Substitutions in a minibinder against the U11/U12 small nuclear ribonucleoprotein 25 kDa protein

A lone aspartate, set among methionine and leucine side chains, marked one end of a largely helical, hydrophobic site on the U11/U12 small nuclear ribonucleoprotein 25 kDa protein from Psyllidae. Variants of a 67-residue minibinder were ranked against this site. All structures and outcomes here were computed, and none was checked by experiment.

The target sequence, possibly one domain of the protein: MDEVCLQSSFNKNMKDLDQLLTETKEAIKNIRTQNTLSHLPQDVTVEEIKSEMELLHGQSIMCCIQADNKKFDIVISPKNTRVSDLKRTIERQITMQMKRKGLSKQISWRHVWKSYWLSFDGIKLTNEKSLLSELGIESQCEITFVKRLKDKVRIK

The starting binder: SKKEKNEKKFKLTLYSIFKFALEPYQGFAKLKREGKAGASAAEKELKKSLKELKQMFKDALEAAAAN

Modelled complex:
Amino acid sequence: MDEVCLQSSFNKNMKDLDQLLTETKEAIKNIRTQNTLSHLPQDVTVEEIKSEMELLHGQSIMCCIQADNKKFDIVISPKNTRVSDLKRTIERQITMQMKRKGLSKQISWRHVWKSYWLSFDGIKLTNEKSLLSELGIESQCEITFVKRLKDKVRIK
Amino acid sequence: SKKEKNEKKFKLTLYSIFKFALEPYQGFAKLKREGKAGASAAEKELKKSLKELKQMFKDALEAAAAN
């Protein structure tokens, strides 16, 4: 009896949460239709919501990552953020943006970091412990990928 | 401008409401998927949070109508 009651209460809790989340999603959809927010993706994430709020509050900056002929806007905090943190942020945000564009290819970020340096203002970001603030990275900055010079490439 | 300020306020309210609902829902779903004890208490907290979220929606809409 008690185990059945606990299981039933657990199932009801999940149903109630789904119902409330659905009601909340419908209300948010309605607000987006009434405002300029209609461009938000249907699958917007909590991280993306936090990023938008941080941008509005001035706590984060938007950087443009250029790879070949593609550009990706990413959001990152300029405070106490190191090159290693930037790399992880690029991984998360670019992967999501490519998924939404219908690009099915999986990105091997391990291969990318073995093959390329990030570059800002013509300077390779080789020290993963460097702070972005010390590198002069600011809002609307442009960061590119520069291929690493390898002995294999040099021999060929 | 007053219009720009009201639009920013709506955006921030929308983001807060969605984040407030989604975070506890994802936390609860993880606990349920992993079969962890305490799911009933987490459910109560999530219900309280979502009820508060509905009131925030109502208040934000009323404030926007007044402006």

The binder laid its first helix along the site, from K8 at target L56 to F28 at target L17, while its second helix met target L20 and I31. Each design was made from, and compared with, the best one so far, called the parent sequence.

The first design carried F28D, replacing a first-helix phenylalanine that rested on target L17. It scored far below the parent sequence, and the binder could not be placed with confidence. A carboxylate is costly to bury against leucine, which probably made it a poor replacement for the ring.

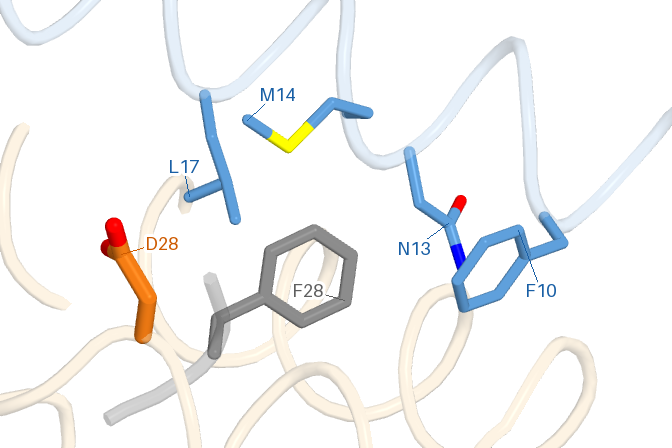
F28D laid onto the earlier design's pose, with the old side chain in gray, the new one in orange and target F10, N13, M14 and L17 in blue. Throughout, dashed lines are the polar contacts of just the one model drawn; the discussion ignores those that don't recur across predictions.

L22V, E43H and F57V came together. Binder L22 had touched target V46 and binder F57 had touched target I31, while E43 had no steady partner. Predicted binding was weaker, and no reliable pose emerged. Shortening two hydrophobic side chains may have loosened both helices, though the substitutions could not be judged separately.

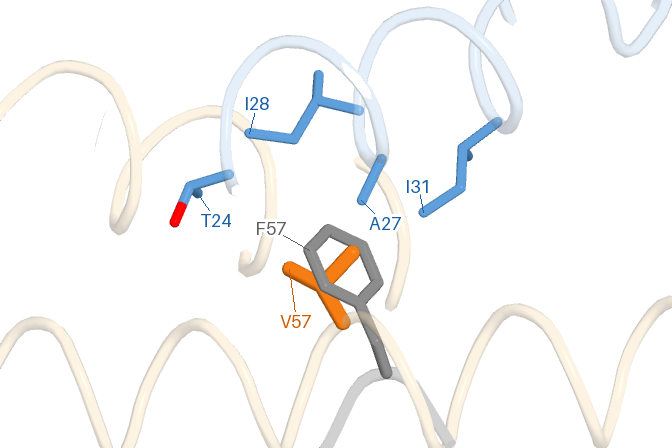
F57V beside target T24, A27, I28 and I31.

The next design combined F18Y, K47R and L50S. Binder F18 had sat among target I28, V44 and I49, and the second helix's K47 and L50 had both leaned on target L20. It underperformed badly in silico, leaving the binding mode uncertain. A hydroxyl in a nonpolar pocket or the loss of bulk at position 50 could each have contributed.

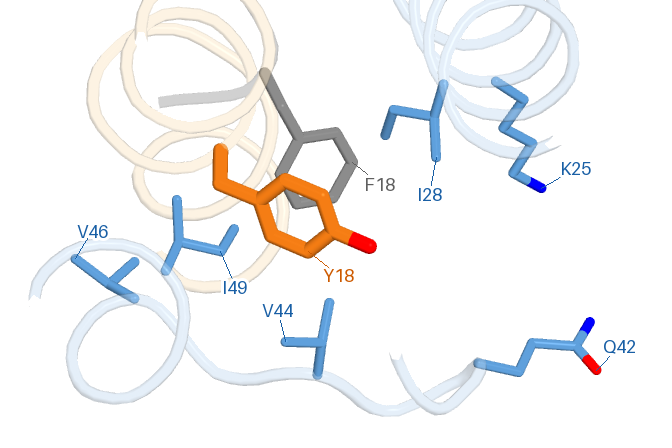
F18Y among target K25, I28, Q42, V44, V46 and I49.

K32R changed a lysine near the end of the first helix that only grazed target M14. This design scored above the parent sequence and replaced it. The arginine lay against target M14 and L21 and formed a salt bridge with the site's aspartate, D18. In this background, its longer reach probably helped it engage a patch that the lysine had largely missed.

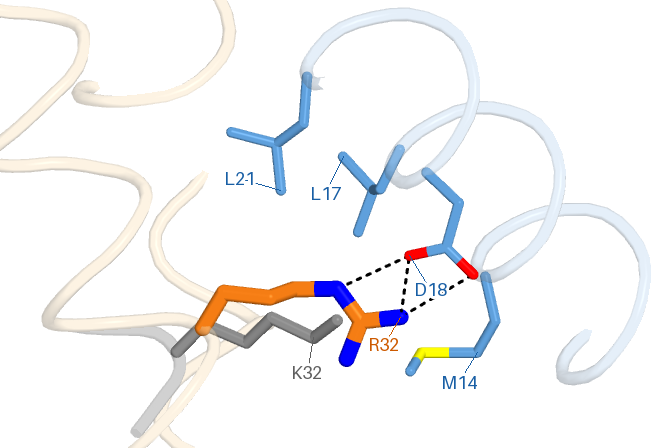
K32R, with the old binder laid onto the new pose, beside target M14, L17, D18 and L21.

L22I exchanged the leucine that now contacted target V44 and V46 for its isomer. Predicted binding was much weaker, and the complex had no dependable arrangement. Isoleucine branches closer to the backbone, a shape that may have fitted poorly among the side chains surrounding it in this parent sequence.

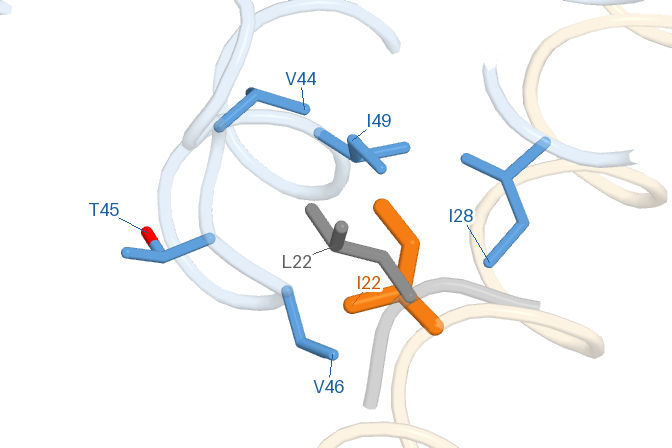
L22I near target I28, V44, T45, V46 and I49.

K19V, R32K and L50D were then tried as a group. Binder K19 had touched target V46 and I49, R32 had held the patch around target D18, and L50 had rested on target E23 and T24. The design scored below the parent sequence. V19 met target I49 and K50, and K32 kept the salt bridge but lost target M14. D50 made a hydrogen bond to target T24 while sitting close to the negative charge of target E23. That repulsion was a plausible cost, although it was not isolated.

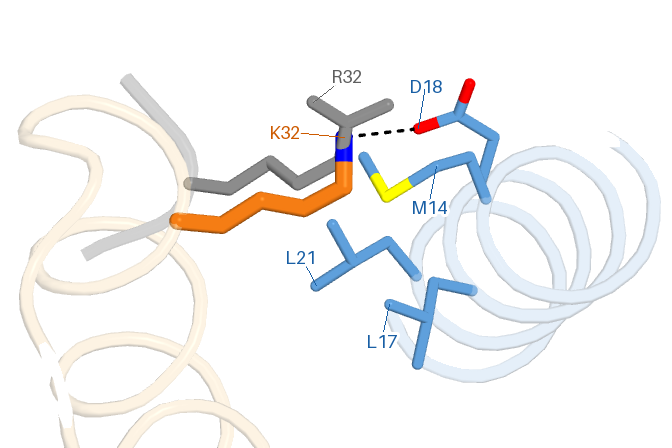
R32K beside target M14, L17, D18 and L21.

L22V, this time alone, shortened the leucine lying against target V44 and V46. It underperformed the parent sequence by a wide margin in silico and gave no trustworthy pose. Valine shares isoleucine's early branch, again suggesting that shape mattered here in this background.

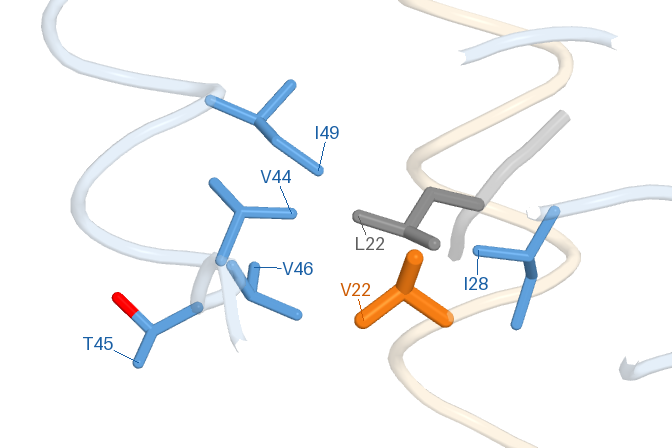
L22V near target I28, V44, T45, V46 and I49.

Y15L replaced a first-helix tyrosine that touched target L37, L40, I49, E52, M53 and L56 and made a hydrogen bond to target H39. Predicted binding was much stronger, and the design became the parent sequence. Leucine kept target L37, I49, E52 and M53 and gave up the rest. Nearby, binder F10 gained target T36 and binder K11 gained target L37 and E52, although binder F18 lost target L37. The smaller side chain may have let the helix settle against the target's loop, outweighing the lost hydrogen bond.

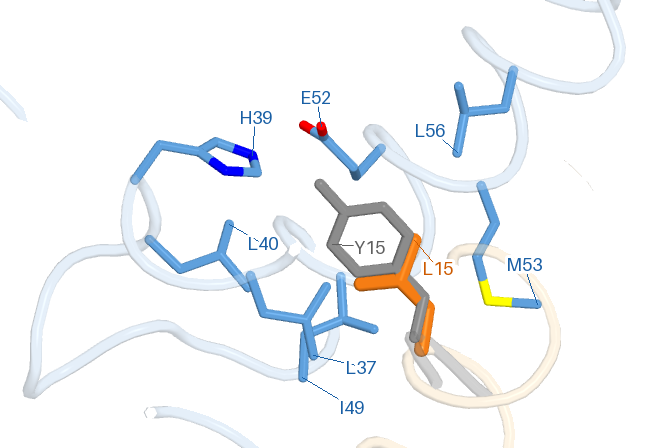
Y15L among target L37, H39, L40, I49, E52, M53 and L56.

K19E reversed the charge of a lysine lying along target V46 and K50. The design scored level with the parent sequence and was not kept. Glutamate formed a salt bridge with target K50 and touched target M53, while binder R32 lost target L17. An exposed ion pair competes with water, which may explain why it brought no net gain.

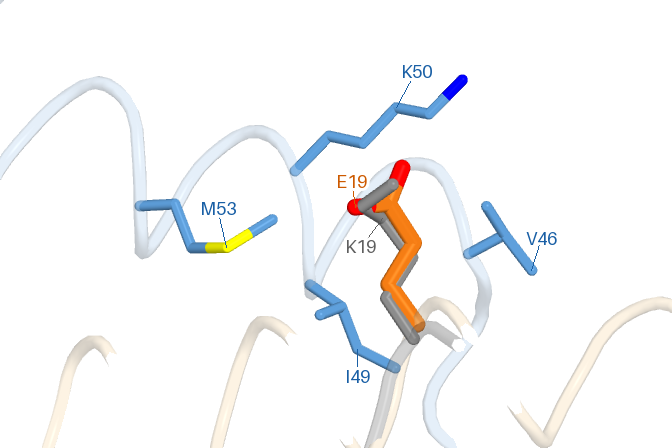
K19E beside target V46, I49, K50 and M53.

F18L, L22I and P24T altered the middle of the first helix together. F18 had contacted target I28, I31, R32, L40, V44 and I49, L22 had touched target V46, and P24 had no consistent partner. The design outperformed the parent sequence in silico, and all three substitutions were carried forward. L18 kept target I28, I31 and I49, I22 spanned target I28 and V46, and the new threonine met target T24. Since L22I alone had been very costly earlier, its effect appeared to depend on context. Smaller residues at binder positions 15 and 18 may have made room for it, and removing proline may have regularized the helix, but no single substitution could be credited.

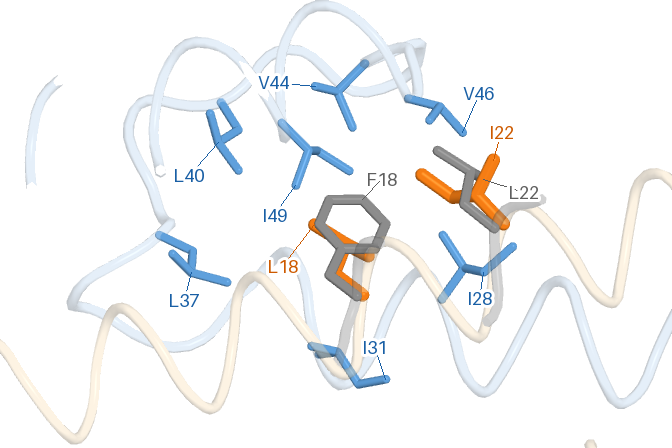
F18L and L22I among target I28, I31, L37, L40, V44, V46 and I49.

Y25V removed a first-helix ring that lay across target L21, T24, K25 and I28. Predicted binding was essentially unchanged, and tyrosine stayed. Valine kept all of those partners except target L21, and binder A21 picked up target I28, so the outer part of the ring seemed dispensable.

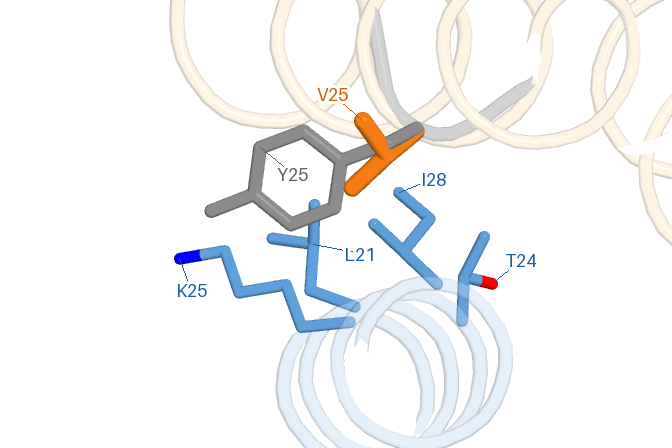
Y25V against target L21, T24, K25 and I28.

R32K, now on its own, reverted the arginine that covered target M14, L17 and L21 and paired with target D18. It scored about the same as the parent sequence, which retained R32. Lysine preserved both the hydrophobic contacts and the salt bridge. Arginine's earlier advantage apparently faded once lysine could engage the same patch.

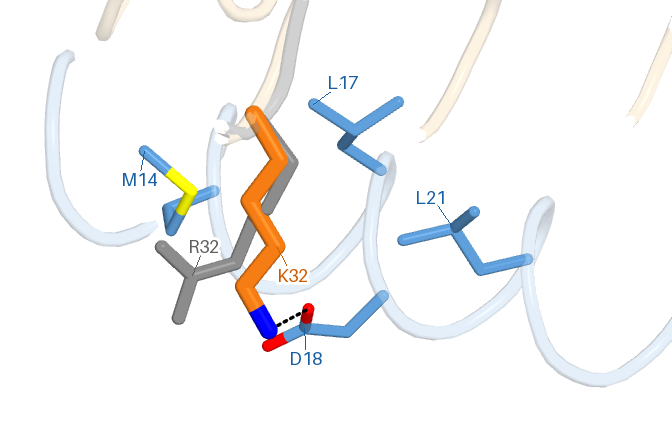
R32K with target M14, L17, D18 and L21.

L12M changed a leucine early in the first helix that met target M53, L56 and H57. The design neither outperformed nor underperformed in silico and was set aside. Methionine touched the same residues, suggesting that either hydrophobic chain could cover this surface.

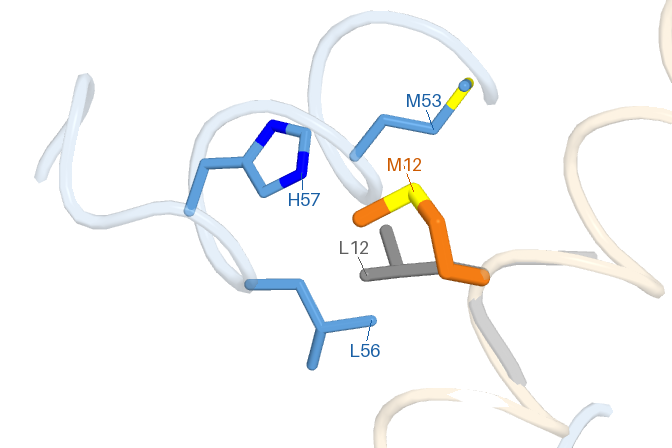
L12M beside target M53, L56 and H57.

Another design joined L14M, I17R and G38L. Binder L14 had rested on target Q34 and L37, I17 had only brushed target I31, and G38, in the connecting loop, had just reached target N13. It scored far below the parent sequence. M14 shifted to target T36 and L37, R17 still hardly met target I31, and L38 found no stable partner. Binder K11 lost target T36 and L37, and binder A37 lost target M14. Methionine may have displaced K11, or the loop may have needed glycine's flexibility, but the cause remained unresolved.

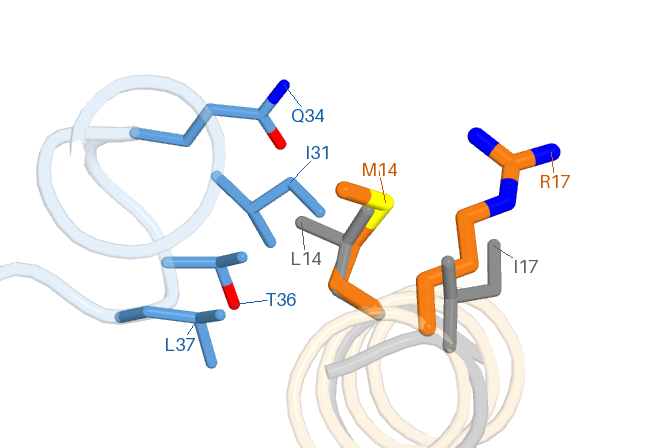
L14M and I17R near target I31, Q34, T36 and L37.

L50F enlarged the second-helix leucine that sat on target E23 and T24. Predicted binding held about steady, and the parent sequence stood. The ring made the same contacts, while binder K54 lost its salt bridge to target E23, so any benefit from extra bulk may have been cancelled.

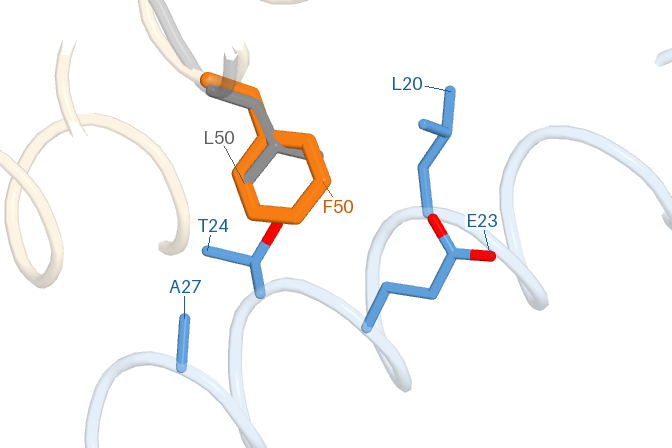
L50F beside target L20, E23, T24 and A27.

K47R swapped the second-helix lysine lying on target L20. The design scored on a par with the parent sequence and was not adopted. Arginine lay on the same leucine, probably because both residues offer a similar aliphatic stem.

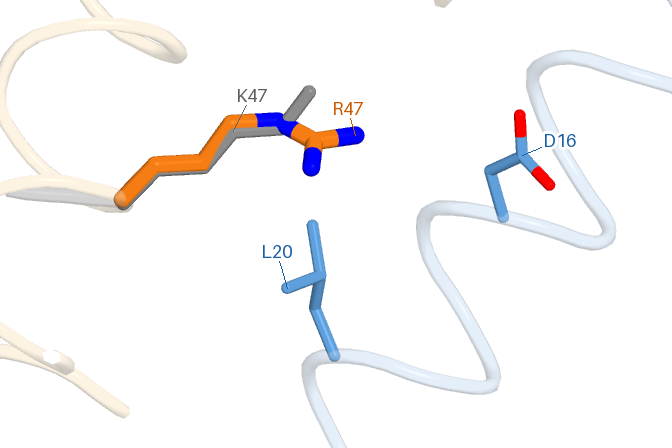
K47R near target D16 and L20.

A21M extended a first-helix alanine that made only glancing contact with target T24, I28 and I31. There was no clear change in predicted binding, so alanine remained. Methionine reached target A27 and I28, and binder L14 and I17 gained target I31, while binder T24 lost its contact. The contacts did not explain why the added packing earned nothing.

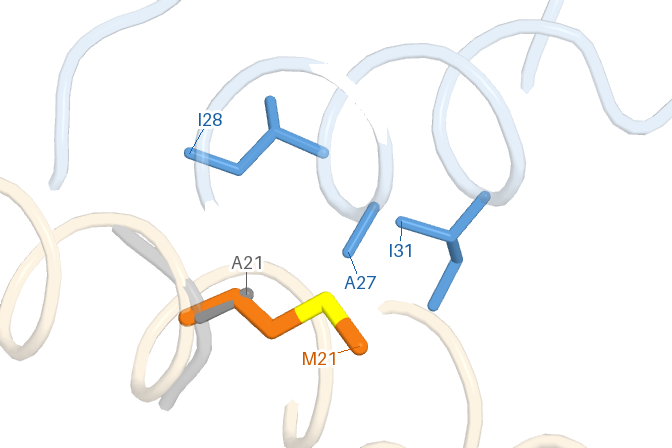
A21M against target A27, I28 and I31.

L50R put a positive charge in place of the leucine on target E23 and T24. It matched the parent sequence in silico and was not carried forward. Arginine touched target L20 and formed a salt bridge with target E23, but binder K54 lost its own bridge to that glutamate. One ion pair seemed simply to have replaced another.

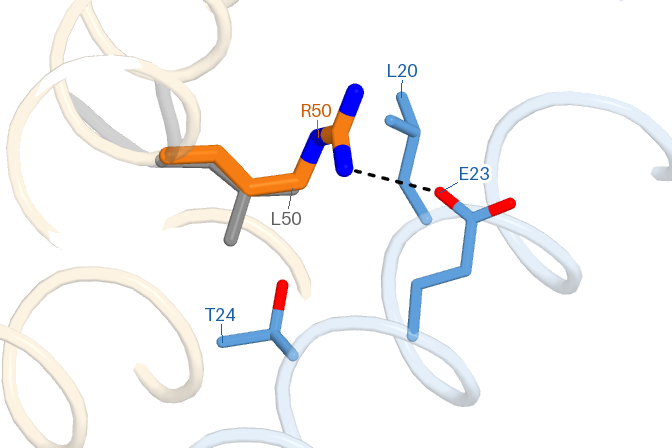
L50R beside target L20, E23 and T24.

The best design overall carried Y15L, F18L, L22I, P24T and K32R. It scored far above the starting binder, and its interface was predicted with confidence.

Its sequence: SKKEKNEKKFKLTLLSILKFAIETYQGFAKLRREGKAGASAAEKELKKSLKELKQMFKDALEAAAAN

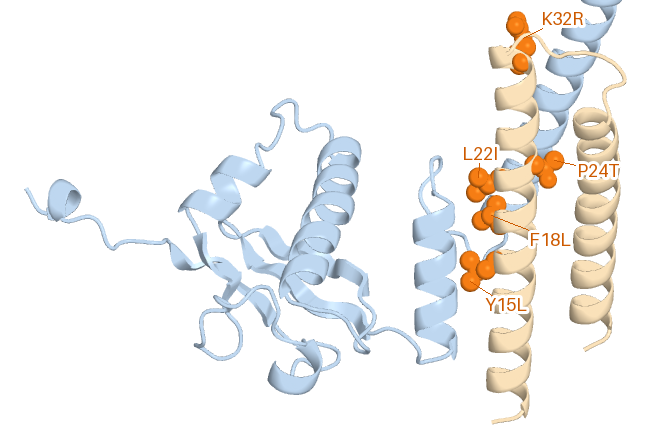
The whole final complex, with the target in pale blue, the binder in pale orange and the side chains that differ from the start as orange spheres.

The predictions favored a long hydrophobic stripe on the binder's first helix, where fit seemed to count for more than size. Leucine at position 15, facing target L37, I49 and M53, gave the clearest single gain. Leucine at 18 and isoleucine at 22, around target I28, V46 and I49, were favored as a set with threonine at 24. Farther along, the preferred residues were phenylalanine at 28, against target L17, L20 and L21, and a long positive side chain at 32 to pair with target D18, with arginine doing at least as well as lysine. The second helix added contacts through K47, L50, K54 and F57.

Binder positions 12, 19, 21, 25, 47 and 50 tolerated the single substitutions tried, and new salt bridges from 19 or 50 added no predicted strength. The predictions disfavored aspartate at 28, and valine or isoleucine at 22 while Y15, F18 and P24 remained. With less certainty, because these came only in groups, they also argued against tyrosine at 18, serine or aspartate at 50, valine at 57, and the combination of L14M, I17R and G38L.